Target, dihydroorotate dehydrogenase from Symbiobacteriaceae: MVLVIGGDHLGSIDEHLRRLGYRSVKHVTGRSERRVEIPSGTELVVVLIDYVNHNLARWVKQQAKARGLPIIFSRRSWSSICASLRNCEDCPHRKGCLDSSAAS

Starting nanobody, numbered sequentially rather than by an antibody scheme: QVQLVESGGGLVQPGGSLRLSCAASGFTFSTVAMNWYRQVPGQGLEWVTSINYEGTPYYADSVKGRFTVSRDNPKSTVSLQMNSLKPEDTGVYYCMAFIEGGEPRKHWGQGTQVTVSS

The predicted pose of the binder on its target:
């Protein structure tokens, strides 16, 4: 499962993540929340940096770090998420983003 | 050499309590986040709780309000107080240290058995 935090909606990002191999995508808007708990089955955390406040980003980062979970901070676009995955050696399913034809 | 040794498991009736302990050595305990996982028979490992180096705890929804994680940095020990135990809490409980820059980065204890049954 991948947890995506930020934004009111994911658009095509949900489908793109599922095509990479994530069985489920959980989306949390994070508009006014200071804390979001990362579910126990989470294998990747994606934070949409333009849509979360500093306190929430810190809370989520500290929680992921404690658990040794990979976390990426990205803009809300598939190309930005895929670029972040290419640079994330610990992120599962990143191989689909190493192929430039899959990044679009 | 990193070593983690869990203790305090046992057999308890539903509604009972247990306190698990994990003794750590071979690394600077005060700078490392500590974790509890459990292995339920026939299932994979399930994350239960974490405590970061500053003492901030995180809990799985299934244990929130019933379990309390704590750390004692002078003693290099992390503890798990388990209250209101249920049969679904039955499993082998593992302590895990996540050490950035290490290889491996996740270090596991050998586990302690918790059985909740009448």
């Amino acid at each position: 499962m991948v947890l995506v935090i930020g934004g009111d909606h994911l658009g095509s990002i949900d489908e793109h993540l599922r095509r990479l191999g994530y069985r489920s995508v959980k989306h949390v808007t994070g508009r006014s929340e200071r804390r979001v708990e990362i579910p126990s089955g989470t294998e990747l955390v994606v934070v949409l940096i333009d849509y979360v406040n500093h306190n929430l980003a810190r809370w989520v980062k500290q929680q992921a770090k404690a658990r040794g979970l990979p976390i990426i901070f990205s803009r809300r676009s598939w190309s930005s998420i895929c670029a972040s995955l290419r640079n994330c050696e610990d992120c599962p399913h990143r191989k689909g983003c190493l192929d430039s034809s899959a990044a679009s | 050499q990193v070593q983690l040794v869990e203790s305090g498991g046992g057999l308890v009736q539903p509604g009972g309590s247990l306190r698990l302990s994990c003794a750590a050595s071979g690394f600077t305990f005060s700078t490392v986040a500590m974790n509890w996982y459990r292995q339920v028979p026939g299932q994979g490992l399930e994350w239960v709780t974490s405590i970061n180096y500053e003492g901030t705890p995180y809990y799985a929804d299934s244990v929130k309000g019933r379990f309390t994680v704590s750390r004692d940095n002078p003693k290099s020990t992390v503890s798990l107080q388990m209250n209101s135990l249920k049969p679904e809490d039955t499993g082998v409980y593992y302590c895990m240290a996540f050490i950035e820059g290490g290889e491996p980065r996740k270090h596991w204890g050998q586990g302690t058995q918790v059985t909740v049954s009448s």

All structures and binding outcomes described here were predicted, not measured.

## Trial 1: E54P

The change E54P replaced a CDR2 glutamate that only grazed target Q62. The variant greatly underperformed the starting design in silico and could not be placed reliably on the target. So faint a contact hardly explains the loss; proline may have distorted the loop.

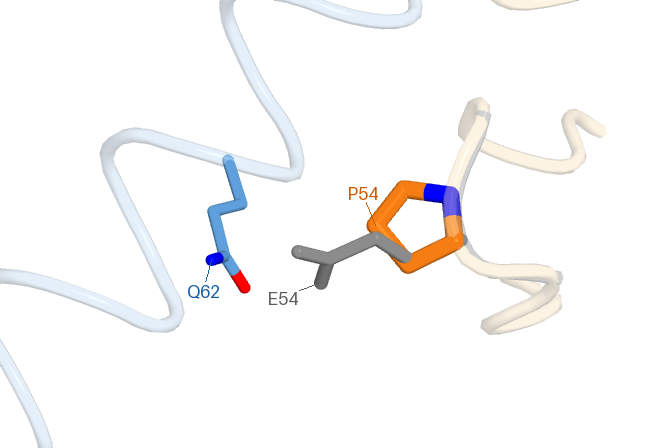
E54P near target Q62, overlaid on the earlier pose, with the old side chain gray, the new one orange and target residues blue. In every panel, a dashed line is a polar contact in that particular model; the description keeps to bonds found in a majority of the models.

## Trial 2: Y58N+F98L

Y58N+F98L removed two aromatic rings: Y58 in CDR2 lay against target W59, Q62, Q63 and A66, and F98 in CDR3 covered target G68. In silico, the pair underperformed the starting design by a wide margin. No dependable binding mode emerged, perhaps because the smaller side chains covered too little surface.

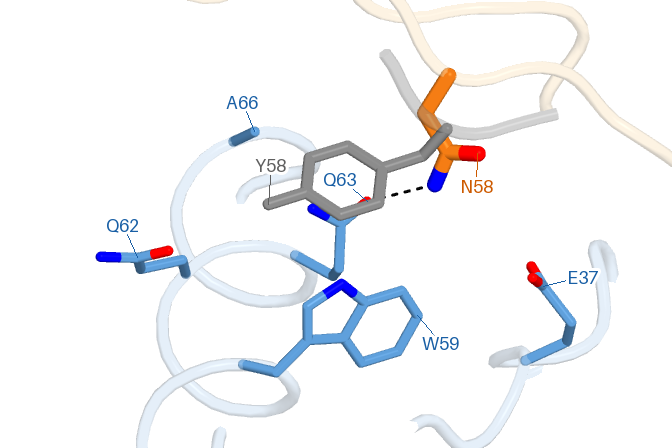
Y58N with target E37, W59, Q62, Q63 and A66.

## Trial 3: P57T

P57T altered a CDR2 proline in marginal contact with target W59. It far outperformed the starting design in silico and was carried forward. T57 remained marginal to the interface, and binder Y58 lost its packing against target A66, so the contacts did not explain the gain. Removing proline may have let the backbone settle more favorably.

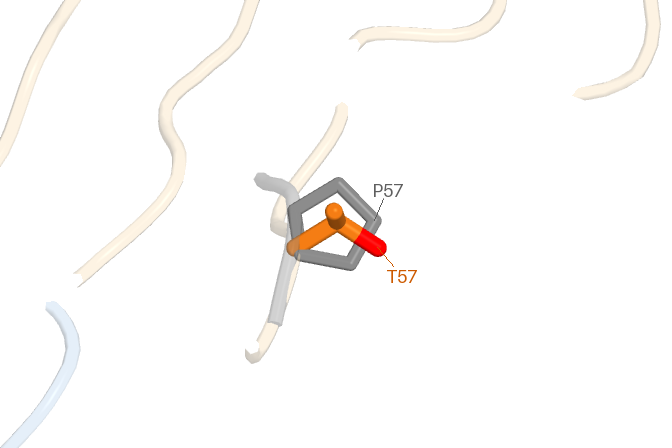
P57T, with no target residue near enough to draw.

## Trial 4: A33N+F98G

A33N+F98G changed A33 in CDR1, which rested on target A66, and F98, which covered target G68. The variant fell far behind the best design so far in silico, with no reliable placement. Asparagine may have crowded a tight site, while glycine removed the ring entirely; either could have been responsible.

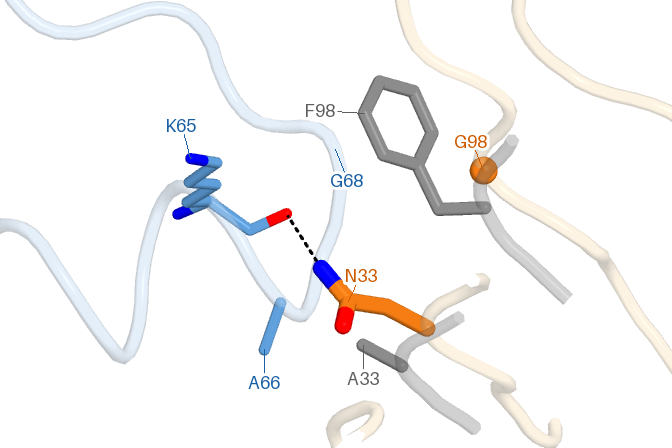
A33N+F98G with target K65, A66 and G68.

## Trial 5: E100D

E100D shortened a CDR3 glutamate that had initially formed a salt bridge with target K65 but now only brushed it. Despite keeping the charge, it underperformed heavily in silico, and its position on the target became uncertain. Aspartate may have lacked the reach, although the weak prior contact made this a tentative explanation.

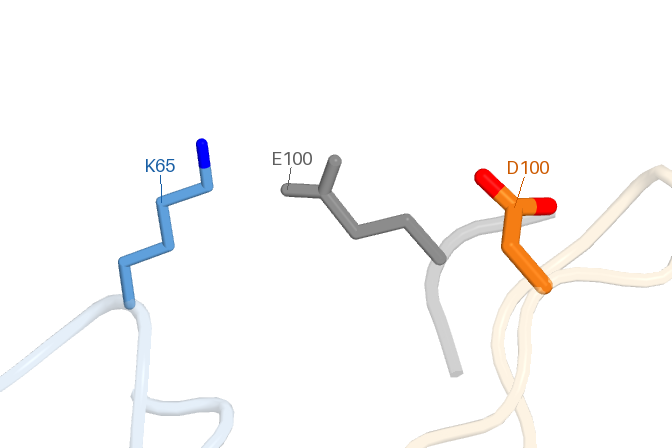
E100D with target K65, overlaid on the earlier pose.

## Trial 6: Y58Q+F98Q

Y58Q+F98Q put glutamines in place of the binder rings lying against target W59 and Q63 (Y58) and G68 (F98). The result was a large computed setback, without a trustworthy complex. Flexible polar side chains probably substituted poorly for flat rings at one or both sites.

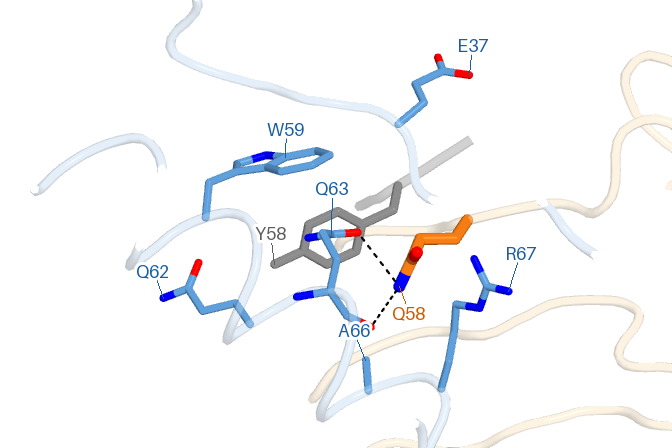
Y58Q with target E37, W59, Q62, Q63, A66 and R67.

## Trial 7: Y59D+E100D

Y59D+E100D changed Y59 in CDR2 and E100 in CDR3, which lightly touched target E37 and K65, respectively. This variant underperformed severely in silico and had no credible placement. D59 might have repelled target E37, but E100D had already caused a large loss alone.

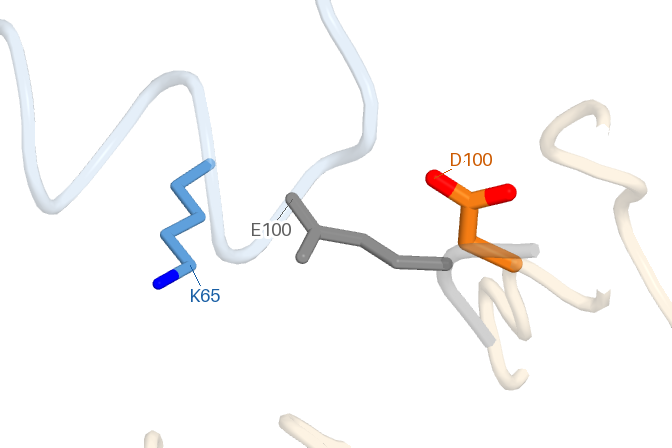
E100D beside target K65, superimposed on the earlier pose.

## Trial 8: Y58I

Y58I exchanged the binder tyrosine resting on target W59 and Q63 for a branched aliphatic residue. It greatly underperformed the best design so far in silico, leaving the binding mode unresolved. This single change suggested that hydrophobicity was not enough, and that this face of the target helix favored a flat ring.

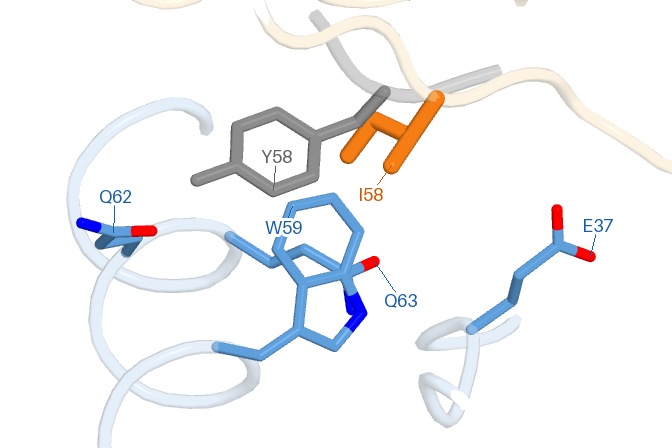
Y58I with target E37, W59, Q62 and Q63.

## Trial 9: Y58F+E103V

Y58F+E103V removed the hydroxyl from the ring on target W59 and Q63 and replaced a CDR3 glutamate with no persistent target contact. The pair outperformed the best design so far in silico, and both changes joined P57T.

F58 packed against target W59, Q62 and Q63, and binder M96 gained contact with target R67. Binder T56 lost its packing against target W59, and binder R105 its salt bridge with target D90. The less polar ring may have fitted the helix better, but its effect could not be separated from that of E103V.

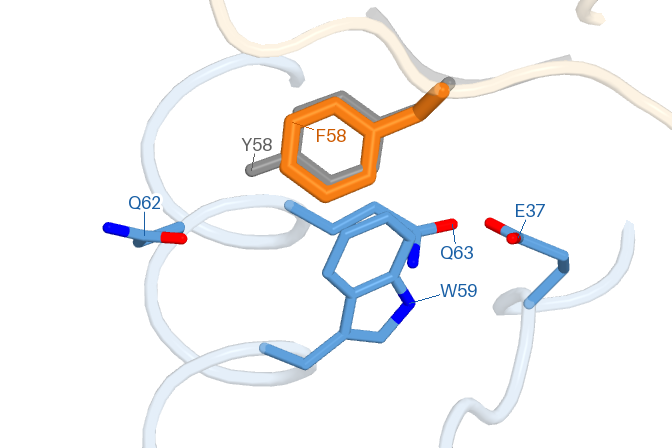
Y58F with target E37, W59, Q62 and Q63.

## Trial 10: A33L+E54I

A33L+E54I enlarged the binder alanine on target A66 and replaced the glutamate grazing target Q62. Computed performance dropped sharply, and no reliable complex formed. As in trial 4, crowding at position 33 was plausible, though neither trial isolated it.

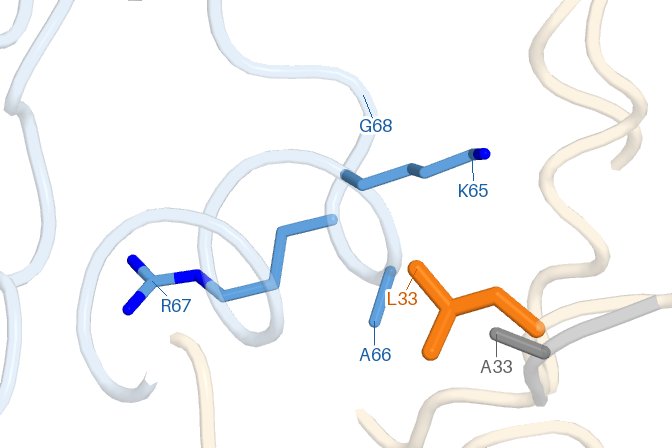
A33L with target K65, A66, R67 and G68, overlaid on the earlier pose.

## Trial 11: T31D

T31D added a negative charge at a CDR1 position with no consistent target contact. In silico it roughly matched the best design so far and was not kept. D31 also made no lasting contact, which probably explained the indifference.

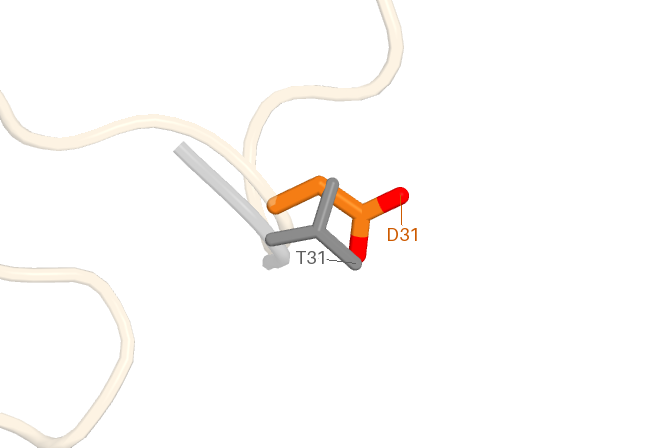
T31D, with no target residue within drawing range.

## Trial 12: T31D+V32A

T31D+V32A altered adjacent CDR1 residues, neither in steady contact with the target. Predicted performance was essentially unchanged, and the pair was not adopted. Both positions stayed disengaged. Binder R105 regained its salt bridge with target D90 while binder M96 lost its packing against target R67, shifts that may have offset each other.

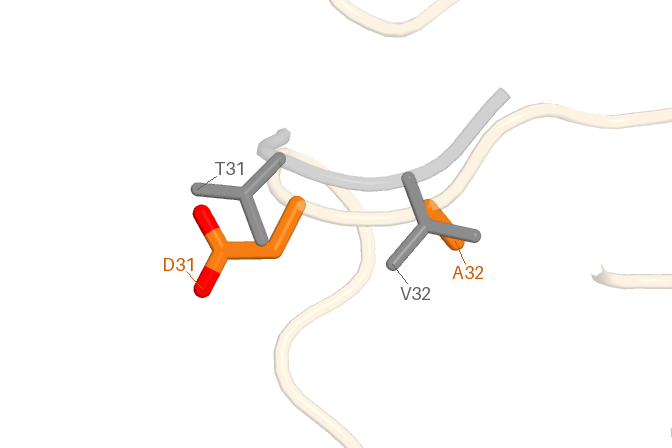
T31D+V32A, with no target residue close enough to show.

## Trial 13: N35G+S50W

N35G+S50W replaced N35 in CDR1, which hydrogen-bonded to the backbone of target A66, and S50 in CDR2, which skimmed target A66 and R67. The variant underperformed drastically in silico and could not be positioned with confidence. Losing the hydrogen bond, forcing tryptophan into a small space, or both could have accounted for this.

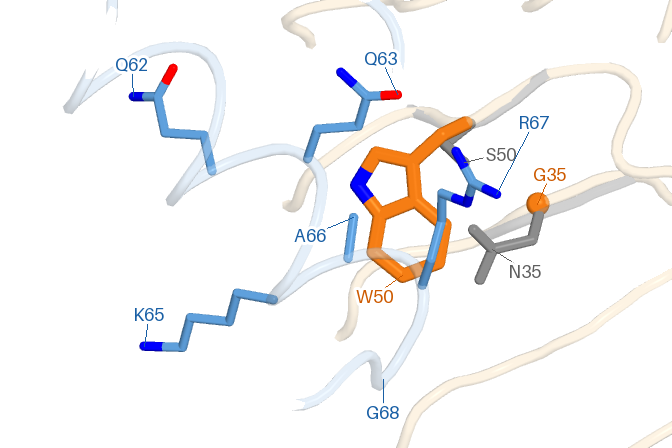
N35G+S50W with target Q62, Q63 and K65 through G68, overlaid on the earlier pose.

## Trial 14: T56R+F98G

T56R+F98G changed a CDR2 threonine lightly touching target W59 and Q62, along with the ring over target G68. It underperformed the best design so far by a large margin in silico.

R56 packed against target W59 and hydrogen-bonded to Q62, but sat near the target's positively charged R35. G98 made no stable contact, binder K64 lost its packing and salt bridge with target E37, and binder M96 left target R67. Charge repulsion, the missing ring or both probably outweighed the new contacts.

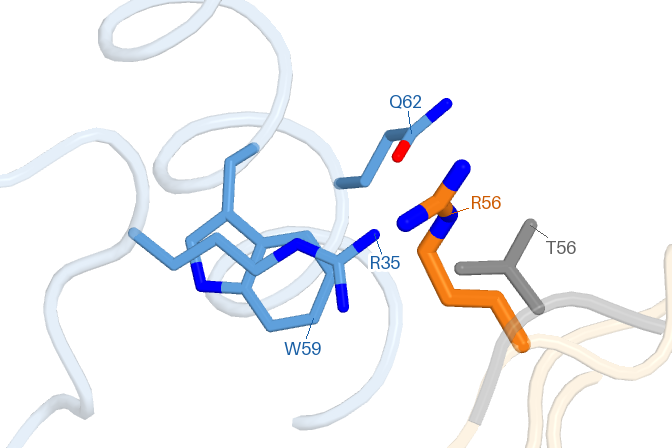
T56R with target R35, W59 and Q62.

## Trial 15: F58Y+K106I

F58Y+K106I restored the hydroxyl to the ring on target W59, Q62 and Q63 and replaced a CDR3 lysine resting against target G68. A steep computed decline followed, with no dependable placement. Because earlier designs had accommodated Y58, suspicion fell on K106I, but that change was not tested alone.

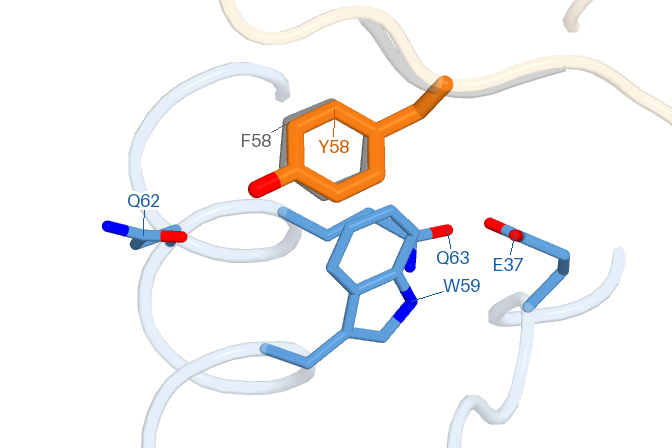
F58Y with target E37, W59, Q62 and Q63, overlaid on the earlier pose.

## Trial 16: S50L

S50L enlarged the binder serine that skimmed target A66 and R67. In silico, it strongly underperformed the best design so far. L50 packed against both residues, and binder W47 and T56 gained packing against target S40 and W59, respectively, while binder K64 lost packing against target E37. These contacts did not readily explain the decline; extra bulk may have strained the fit, as suspected for tryptophan here.

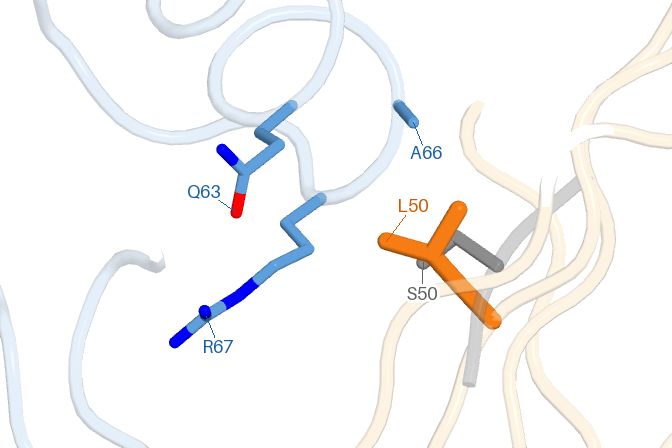
S50L with target Q63, A66 and R67.

## Trial 17: Y53S+F58H

Y53S+F58H replaced a CDR2 tyrosine lacking steady target contact and the phenylalanine on target W59, Q62 and Q63. The pair greatly underperformed in silico and gave no convincing complex. Histidine's smaller, more polar ring may have suited the helix poorly, although an indirect role for Y53 remained possible.

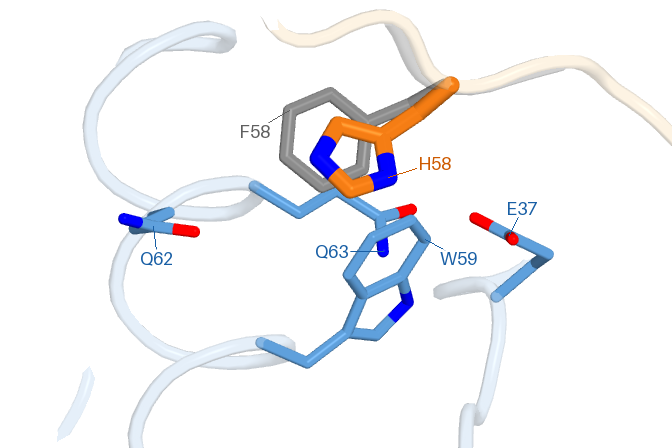
F58H with target E37, W59, Q62 and Q63, overlaid on the earlier pose.

## Overall outcome

The best design carried P57T+Y58F+E103V. It far outperformed the starting nanobody in silico, and its interface was predicted with moderate confidence.

Its sequence was: QVQLVESGGGLVQPGGSLRLSCAASGFTFSTVAMNWYRQVPGQGLEWVTSINYEGTTFYADSVKGRFTVSRDNPKSTVSLQMNSLKPEDTGVYYCMAFIEGGVPRKHWGQGTQVTVSS

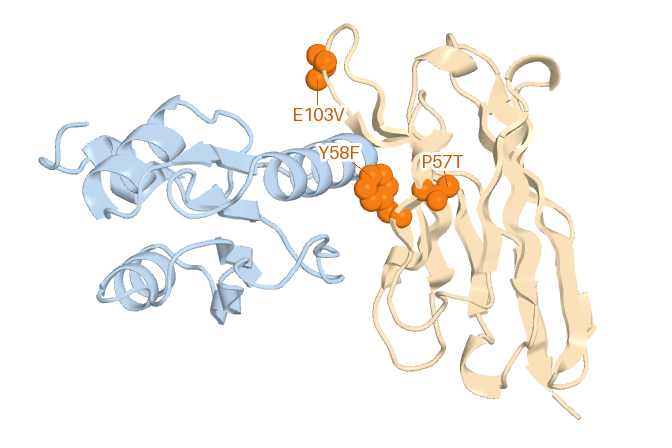
The final complex, with the target pale blue, the binder pale orange and side chains that differ from the start as orange spheres.

## What the predictions favored

The modelled interface centered on the target helix spanning W59 to R67 and nearby loop residues. Binder F58 lay across target W59, Q62 and Q63. At target A66, binder A33 provided packing and N35 a hydrogen bond to the backbone. Binder W47 and M96 met target R67, with W47 also making a backbone hydrogen bond to target S40. Binder F98 and K106 covered target G68, and framework K64 formed a salt bridge with target E37.

On the binder, the predictions favored phenylalanine or tyrosine at 58, threonine over proline at 57, a small residue at 50 and glutamate over aspartate at 100. Paired changes suggested, less firmly, keeping a small side chain at 33, the hydrogen-bonding asparagine at 35, an aromatic ring at 98 and lysine at 106. Positions 31 and 32 tolerated the changes tried. The predictions argued against proline at 54, nonaromatic residues at 58, added bulk facing target A66 and, tentatively, positive charge near target R35.